User: The target is a pyridoxamine 5'-phosphate oxidase family protein from a Chloroflexota bacterium, possibly just one domain: MGVTIGNELSTEVLALLQGDRAIVLATVDDQGWPDTAPFSWAVAVDLKTVRVAVNEQVETLRNIRRNGRVRLCVTGGGMTVSVRGHARVVREHMTSTPLATAMVEIHVDEVKNDDVMGRVDGEKLRWDRRHAVAADAAVVAELRSVG

The starting design is an 87-residue minibinder: MSVLERFREFLEEEYPDLSEETIDRLVDIFEDWVDDPDARSDEEELRKVLNKLAGIIADAYGDGSQDSLTAAFYGLYDFAQDFLAEQ

Folding the sequences together gives this model.
């Protein structure tokens, strides 16, 4: 059982969420079931705010438009935390990439420590980055830039 | 080797689990773009066709996941840009 540790990200979790680590985002599908998907373009912009670049073709975006209640799992640096929050689309069409992508902003409501995962570091999703290296930096910069 | 033959080889190498039917469908869509000089000169048309192809690839691999879509899109984007640079 996880232990609620507050309503803000720790500075350690913020340091993990820099757009280069896969997180698992749980959303609610149109039948009320949990739906999970991994995202690598996820940035903690402050202790209460996570922004995620979400492709317009994935079910996750449709789920968020219907129901903003989300939870994300962050693993790495010897920790596992679960973050509950409310997500909304704050930019319909990100301009830093030709990929059809929306910006989702998650307001952090609750952070829970999941001690079971404390010995397993998370791994980045493996894909051929030679085609997208410049896009990673531009996308992360856009995620950070929204006021 | 034609750009369509090169595209088929690219798909077979990068996505070895795609069915021949799916590869044929992807090649047909790409051929329509290749054969349309107006579409080839229009960045928005390139973006549309590549997002469509990436969606088909990601769906065929069974998950439609964002990272699968992203990887597919950028692989296709670089392939298409290399072809355009050769013209």
């Amino acid at each position: 059982m996880g232990v609620t540790i507050g309503n803000e990200l720790s500075t350690e979790v913020l340091a993990l969420l820099q757009g280069d680590r896969a997180i698992v985002l749980a959303t609610v599908d149109d039948q009320g079931w949990p739906d999970t998907a991994p995202f690598s373009w996820a940035v903690a912009v402050d202790l209460k705010t996570v922004r995620v670049a979400v492709n317009e073709q994935v079910e996750t975006l449709r789920n968020i438009r219907r129901n903003g209640r989300v939870r994300l799992c962050v693993t790495g640096g010897g920790m596992t935390v679960s973050v509950r929050g409310h997500a909304r689309v704050v930019r319909e069409h990100m301009t830093s990439t030709p990929l059809a992508t929306a910006m989702v902003e998650i307001h952090v409501d609750e952070v829970k420590n999941d001690d079971v995962m404390g010995r397993v570091d998370g791994e980045k999703l493996r894909w051929d980055r030679r085609h997208a290296v410049a896009a990673d930096a531009a996308v992360v910069a856009e995620l950070r830039s929204v006021g | 080797m034609s750009v369509l033959e090169r595209f088929r080889e690219f798909l077979e190498e990068e996505y070895p689990d795609l069915s021949e039917e799916t590869i044929d469908r992807l090649v047909d869509i790409f051929e329509d773009w290749v054969d349309d000089p107006d579409a080839r000169s229009d960045e928005e048309e390139l973006r549309k066709v590549l997002n469509k192809l990436a969606g088909i690839i990601a769906d065929a691999y069974g998950d439609g996941s964002q990272d699968s879509l992203t990887a597919a899109f950028y692989g296709l984007y670089d392939f298409a840009q290399d072809f355009l640079a050769e013209q």

How does it sit?

Reply: All structures and binding effects here are computed from modelled interfaces, not measured. The binder's fifth helix makes most of the contacts, largely with target loops. Its Gln66 lies against the target's Phe39, Val54 and Asn55, while its Phe73, Tyr74 and Tyr77 gather around the target's Pro98. From the fourth helix, Asn51 hydrogen-bonds to target Gln57, Pro98 and Ala100. From the first, Glu14 forms a salt bridge with target Arg130.

User: Categorise G64D, S65R, D67N and A71D together: affinity-enhancing, reducing or neutral?

Reply: Affinity-enhancing, by prediction. Asp64, in a binder loop, gains a salt bridge to target Arg62. On the fifth helix, Asp71 exchanges alanine's contact with target Trp127 for a salt bridge to Arg130. Asn67 gives up a hydrogen bond to target Ser40 and rests on Trp127, while Arg65 only grazes the target. Pairing acids with arginines plausibly helps, though no edit is isolated. This variant becomes the parent, the design that further edits build on.

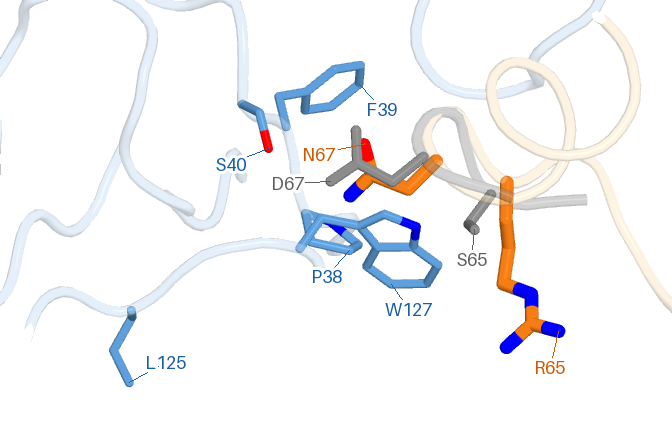
D67N and S65R near Phe39, Ser40 and Trp127, with old side chains in gray, new ones in orange and target residues in blue. Throughout, dashed lines are the polar contacts of just the one model drawn; only those that persist from model to model count as bonds in the text.

User: Do D64V, N67L, S68A and L69F compromise binding relative to the parent?

Reply: Yes, they are predicted to, so the parent stays. Leu67 adds contact with target Pro38 and Phe39, and Phe69 with target Leu99, while Ala68 loses a faint touch. Val64 cannot pair with target Arg62, and the extra hydrophobic contact may not repay that loss.

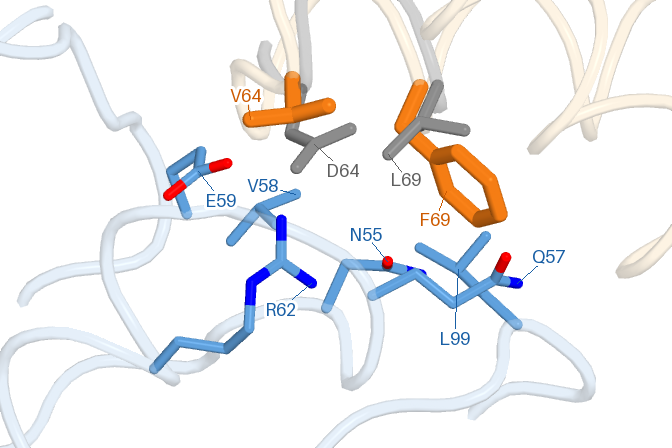
L69F and D64V beside target Asn55, Gln57, Arg62 and Leu99.

User: Does the pair E14D and D64Y tend to improve or spoil binding?

Reply: It tends to spoil predicted binding and is dropped. The shorter Asp14 keeps glutamate's bonds to target Arg130 and His131. Tyr64 leans on target Gln57 instead of pairing with Arg62, making the lost charge the likelier cause.

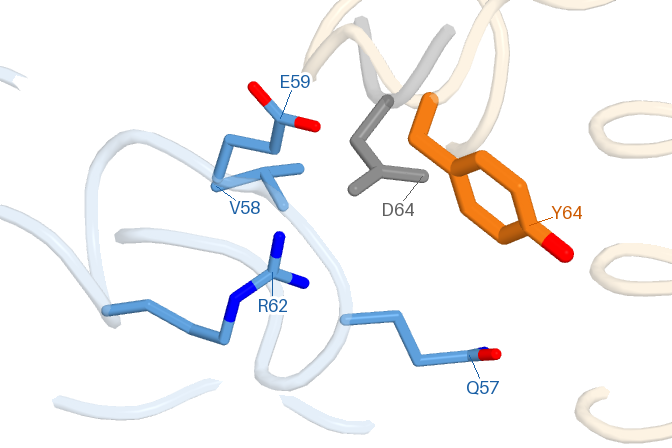
D64Y near target Gln57, Glu59 and Arg62.

User: Do F73Y and D78Y sacrifice binding strength?

Reply: Yes, modelled strength falls, and neither is kept. Tyr73 covers target Pro98 and Leu99 as phenylalanine does, and Tyr78 loses aspartate's slight contact with target His131 and Ala132. A hydroxyl may suit the nonpolar patch poorly, but the contacts give no clear explanation.

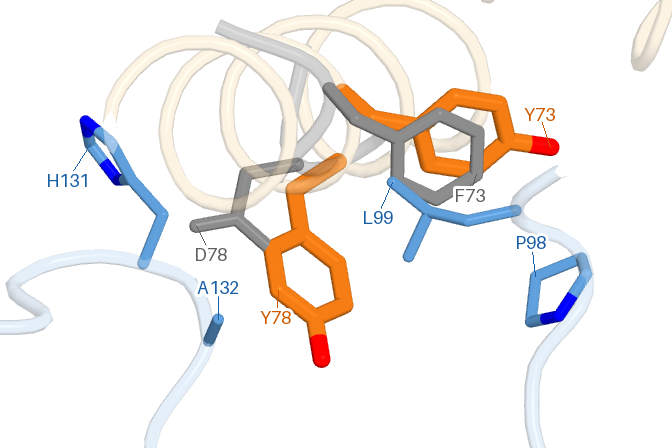
F73Y and D78Y with target Pro98, Leu99, His131 and Ala132.

User: How would you categorise R47A with D78N?

Reply: As affinity-enhancing in the prediction, and both carry forward. Ala47, on the fourth helix, still touches target Pro98, so arginine's length seems unnecessary. Asn78 turns a glancing contact into a hydrogen bond with the backbone of target Ala132; unlike aspartate, an amide can donate such bonds as well as accept them. Either edit could be responsible.

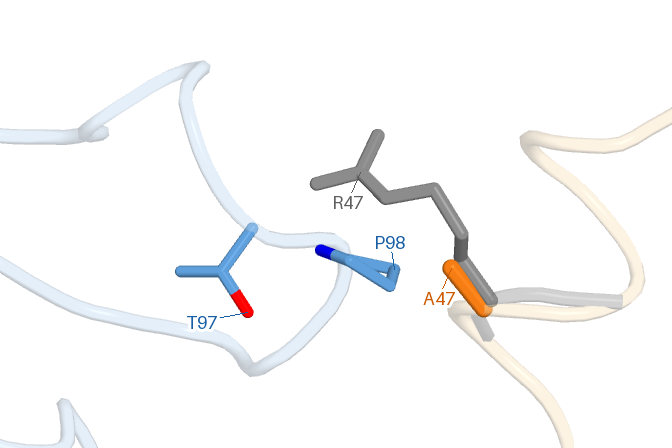
R47A next to target Thr97 and Pro98.

User: Is binding compromised by E14P, R65N, D71Q and Y77R?

Reply: Yes, severely, as modelled, and the parent stands. Pro14 and Gln71 remove both existing salt bridges to target Arg130, although binder Glu13 forms another and Gln71 bonds to the nearby target backbone. Arg77 barely reaches target Pro98, where tyrosine sits snugly, and Asn65 remains peripheral. Binder Asn78 loses its bond too. Proline may also distort the first helix.

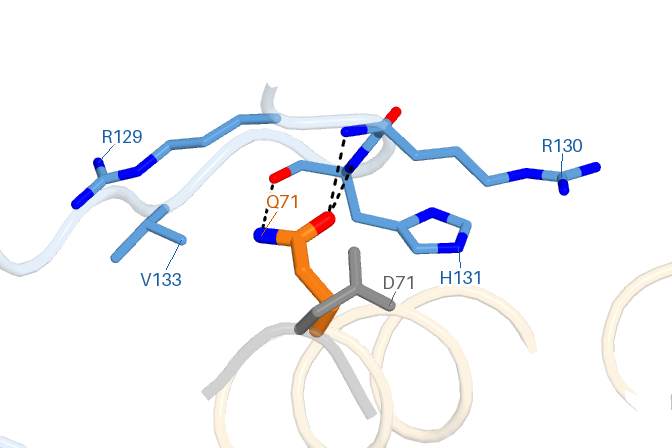
D71Q among target Arg129, Arg130 and His131.

User: Do N51E and R65P improve or spoil binding?

Reply: They spoil predicted binding badly and are discarded. Glu51 keeps the bond to target Ala100 and adds one to Asn55, but loses those to Gln57 and Pro98. A carboxylate cannot donate to a backbone carbonyl as asparagine can. Pro65 hardly contacts the target but may reshape its loop, since neighbouring Asp64 loses its salt bridge to target Arg62.

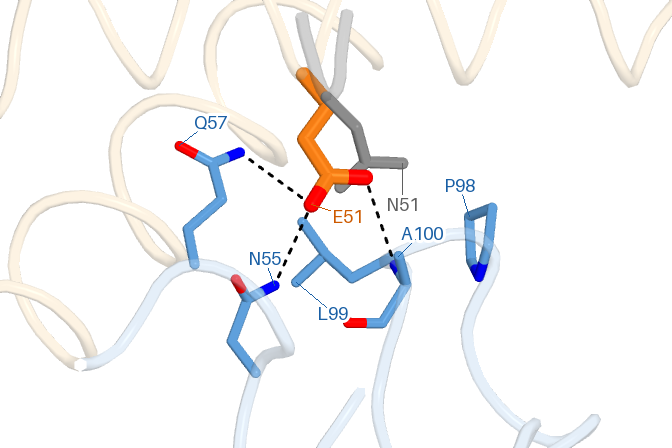
N51E beside target Asn55, Gln57, Pro98 and Ala100.

User: Is strength sacrificed with G55T, D64W, F73L and Y74A?

Reply: Yes, predicted strength drops sharply, so the parent remains. No reliable bound arrangement emerges, leaving only the old contacts to reason from. The edits remove Phe73's ring from target Pro98 and Leu99, Tyr74's hydrogen bond to target Thr97, and Asp64's charge. They also add bulk where binder Gly55 skims target Gln57. The blame cannot be divided.

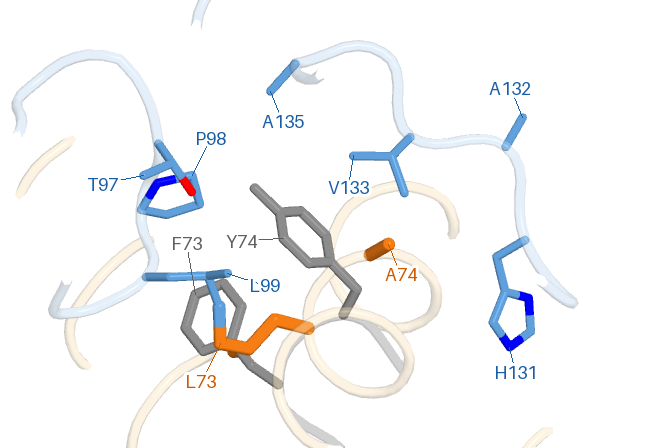
Y74A and F73L near target Thr97, Pro98, Leu99 and Val133.

User: Categorise the effect of Q66N with N78D on affinity.

Reply: Affinity-neutral, by prediction, and the parent is retained. The shorter Asn66 still meets target Phe39 and the backbone of Asn55 but no longer reaches Ala53 or Val54. Asp78 loses the bond to target Ala132. Either these contacts matter little or the edits offset each other.

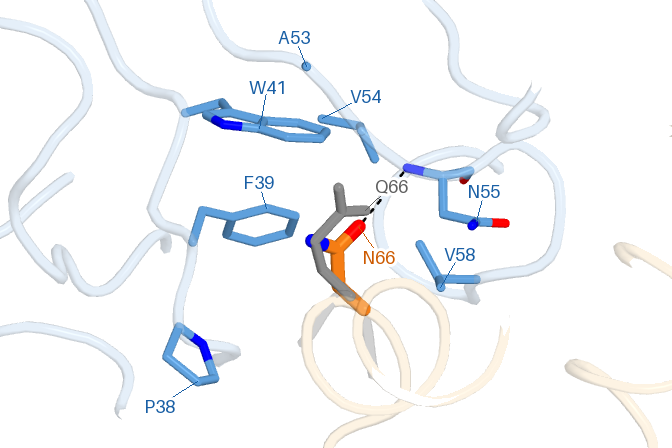
Q66N with target Phe39, Ala53, Val54 and Asn55.

User: Do F10K, N51S, D64N and F73N compromise binding?

Reply: Yes, heavily, according to the prediction, and none is kept. The binder has no dependable placement. In the parent, Phe10 rests on target His131 and Phe73 on target Pro98 and Leu99, surfaces that polar replacements would probably cover poorly. Serine may be too short for Asn51's bonds, and Asn64 lacks the charge for a salt bridge.

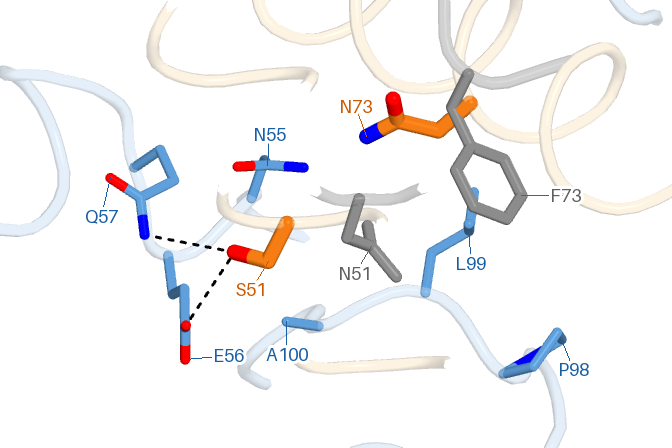
N51S and F73N near target Gln57, Pro98, Leu99 and Ala100.

User: Would F10Y, E14H, N67T and Y74F tend to improve binding or spoil it?

Reply: They are expected to spoil it, so the parent holds. Tyr10 and His14 only brush target His131, and glutamate's salt bridge to target Arg130 is gone. Thr67 stays against target Trp127 without the hydrogen bond asparagine makes in this parent. Phe74 lacks the hydroxyl that bonds to target Thr97. These polar losses probably add up.

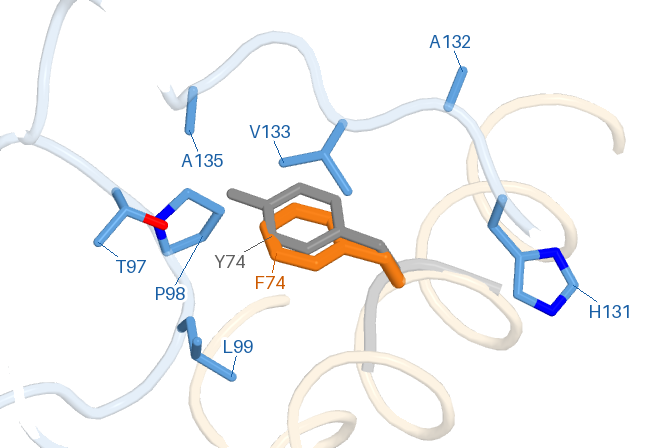
Y74F among target Thr97, Leu99 and Val133.

User: Do D64G, N67D, D71S and G75A cost binding strength?

Reply: Yes, a great deal of computed strength, and they are set aside. Gly64 and Ser71 give up the salt bridges to target Arg62 and Arg130. Asp67 shifts its hydrogen bond from target Trp127 to Ser40, and Ala75 gains contact with target His131. Three edits restore or approximate starting side chains, and the lost charge pairs seem the likeliest cause.

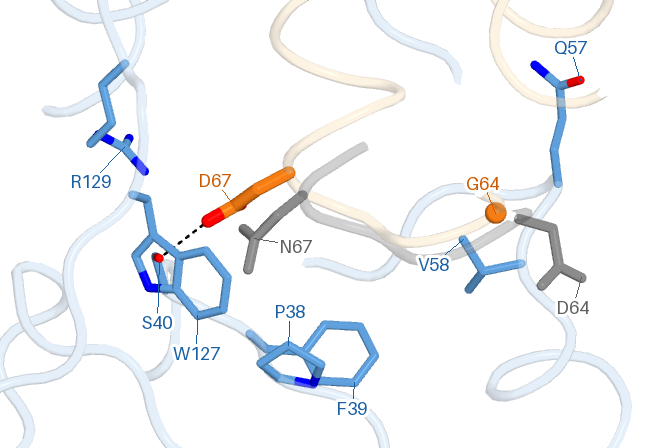
N67D and D64G near target Ser40, Val58 and Trp127.

User: Where do N51Y, D64E and Y74H fall: enhancing, reducing or neutral?

Reply: Strongly affinity-reducing in the prediction, leaving the parent unchanged. The modelled placement is too uncertain to read new contacts. Glu64 keeps its charge, which points suspicion elsewhere: Tyr51 may crowd asparagine's niche by target Ala100, and His74 may fall short of target Thr97.

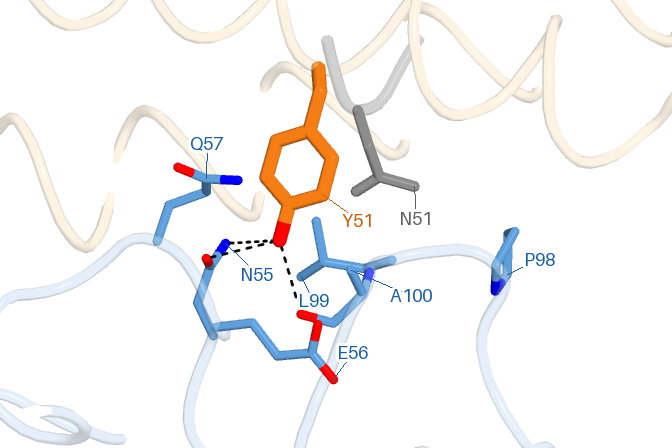
N51Y beside target Gln57, Pro98 and Ala100.

User: Is binding compromised by D64P, D71Y and Y74F?

Reply: Yes, predicted binding weakens, and the parent stays. Pro64 loses target Arg62, and Tyr71 trades the Arg130 salt bridge for a hydrogen bond to target His131. Binder Glu14 also loses its bonds there. Phe74 touches more of the target but again cannot bond to Thr97, so broader packing apparently fails to replace the polar links.

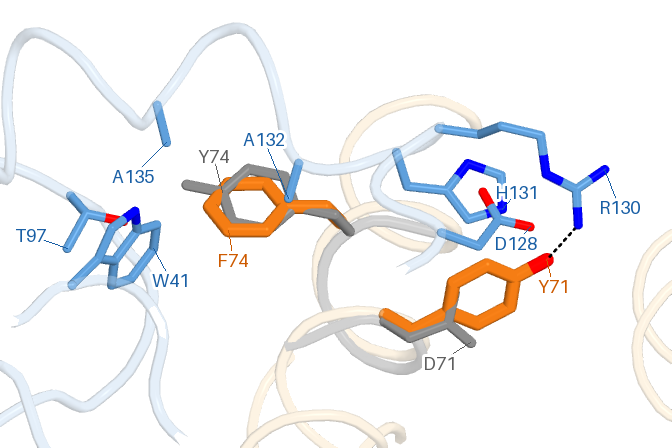
Y74F and D71Y with target Thr97, Arg130, His131 and Ala135.

User: Do E14Q, N51R and F73N tend to improve or spoil binding?

Reply: They spoil predicted binding severely and are not adopted. No trustworthy complex emerges. Gln14 removes a charge facing target Arg130, Arg51 puts a long chain in asparagine's place, and Asn73 takes the ring off target Pro98 and Leu99. Any of these could contribute.

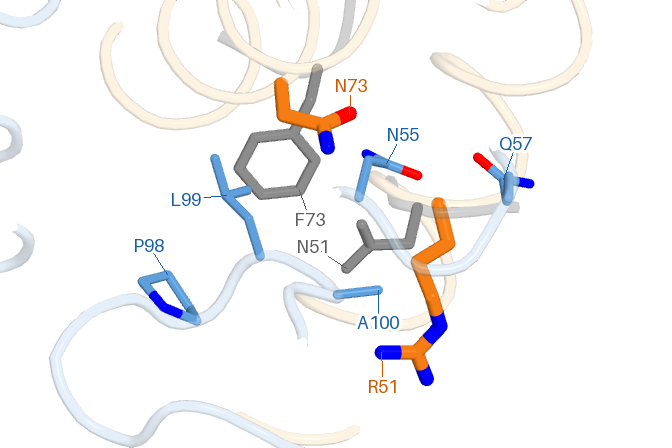
N51R and F73N near target Gln57, Pro98 and Leu99.

User: Do Q66N, A72I and D82E sacrifice binding strength?

Reply: No, predicted strength improves, and all three are kept. Asn66 again holds target Phe39 and Asn55 with a shorter reach. Positions 72 and 82, on the fifth helix, make no lasting target contact before or after. Binder Asn67 gains a bond to target Ser40, but Asp64 loses its salt bridge and Leu69 its contact with target Gln57. The contacts do not explain the gain; an effect on the binder's own fold is possible.

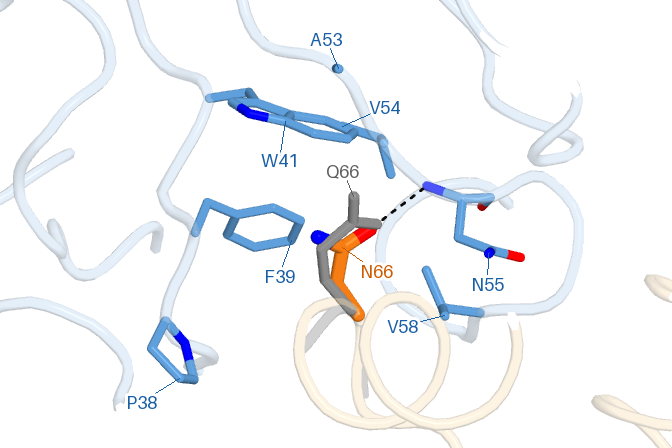
Q66N beside target Phe39, Val54 and Asn55.

User: Which design is best overall, and what does this target want?

Reply: That latest variant, which has a confidently modelled interface and is predicted to bind far better than the start: MSVLERFREFLEEEYPDLSEETIDRLVDIFEDWVDDPDARSDEEELAKVLNKLAGIIADAYGDDRNNSLTDIFYGLYNFAQEFLAEQ

It carries R47A, G64D, S65R, Q66N, D67N, A71D, A72I, D78N and D82E.

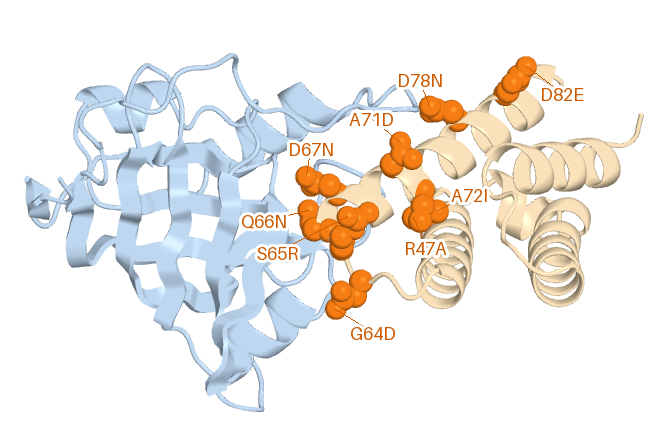
The whole final complex, with the target pale blue, the binder pale orange and side chains that differ from the start as orange spheres.

The edits all come in groups, so single-position preferences are inferences. The predictions favor aromatic binder residues around the target's Thr97 to Leu99 loop: Phe73 and Tyr77 for packing, and Tyr74 with its hydroxyl for Thr97. They favor a compact amide, Asn51, bonding to the backbone of that loop and its neighbour Ala100.

Near target Arg130 and His131, they favor the acids Glu14 and Asp71, with Phe10 alongside. Asp64 is also preferred, although its salt bridge to target Arg62 is absent from the final model. Asparagine suits binder position 67 and works at 66 and 78, and alanine suffices at 47.

The predictions argue against replacing Asn51, Phe73 or Tyr74, introducing prolines at 14, 64 or 65, and trading the binder's acids and hydrogen bonds for hydrophobic bulk.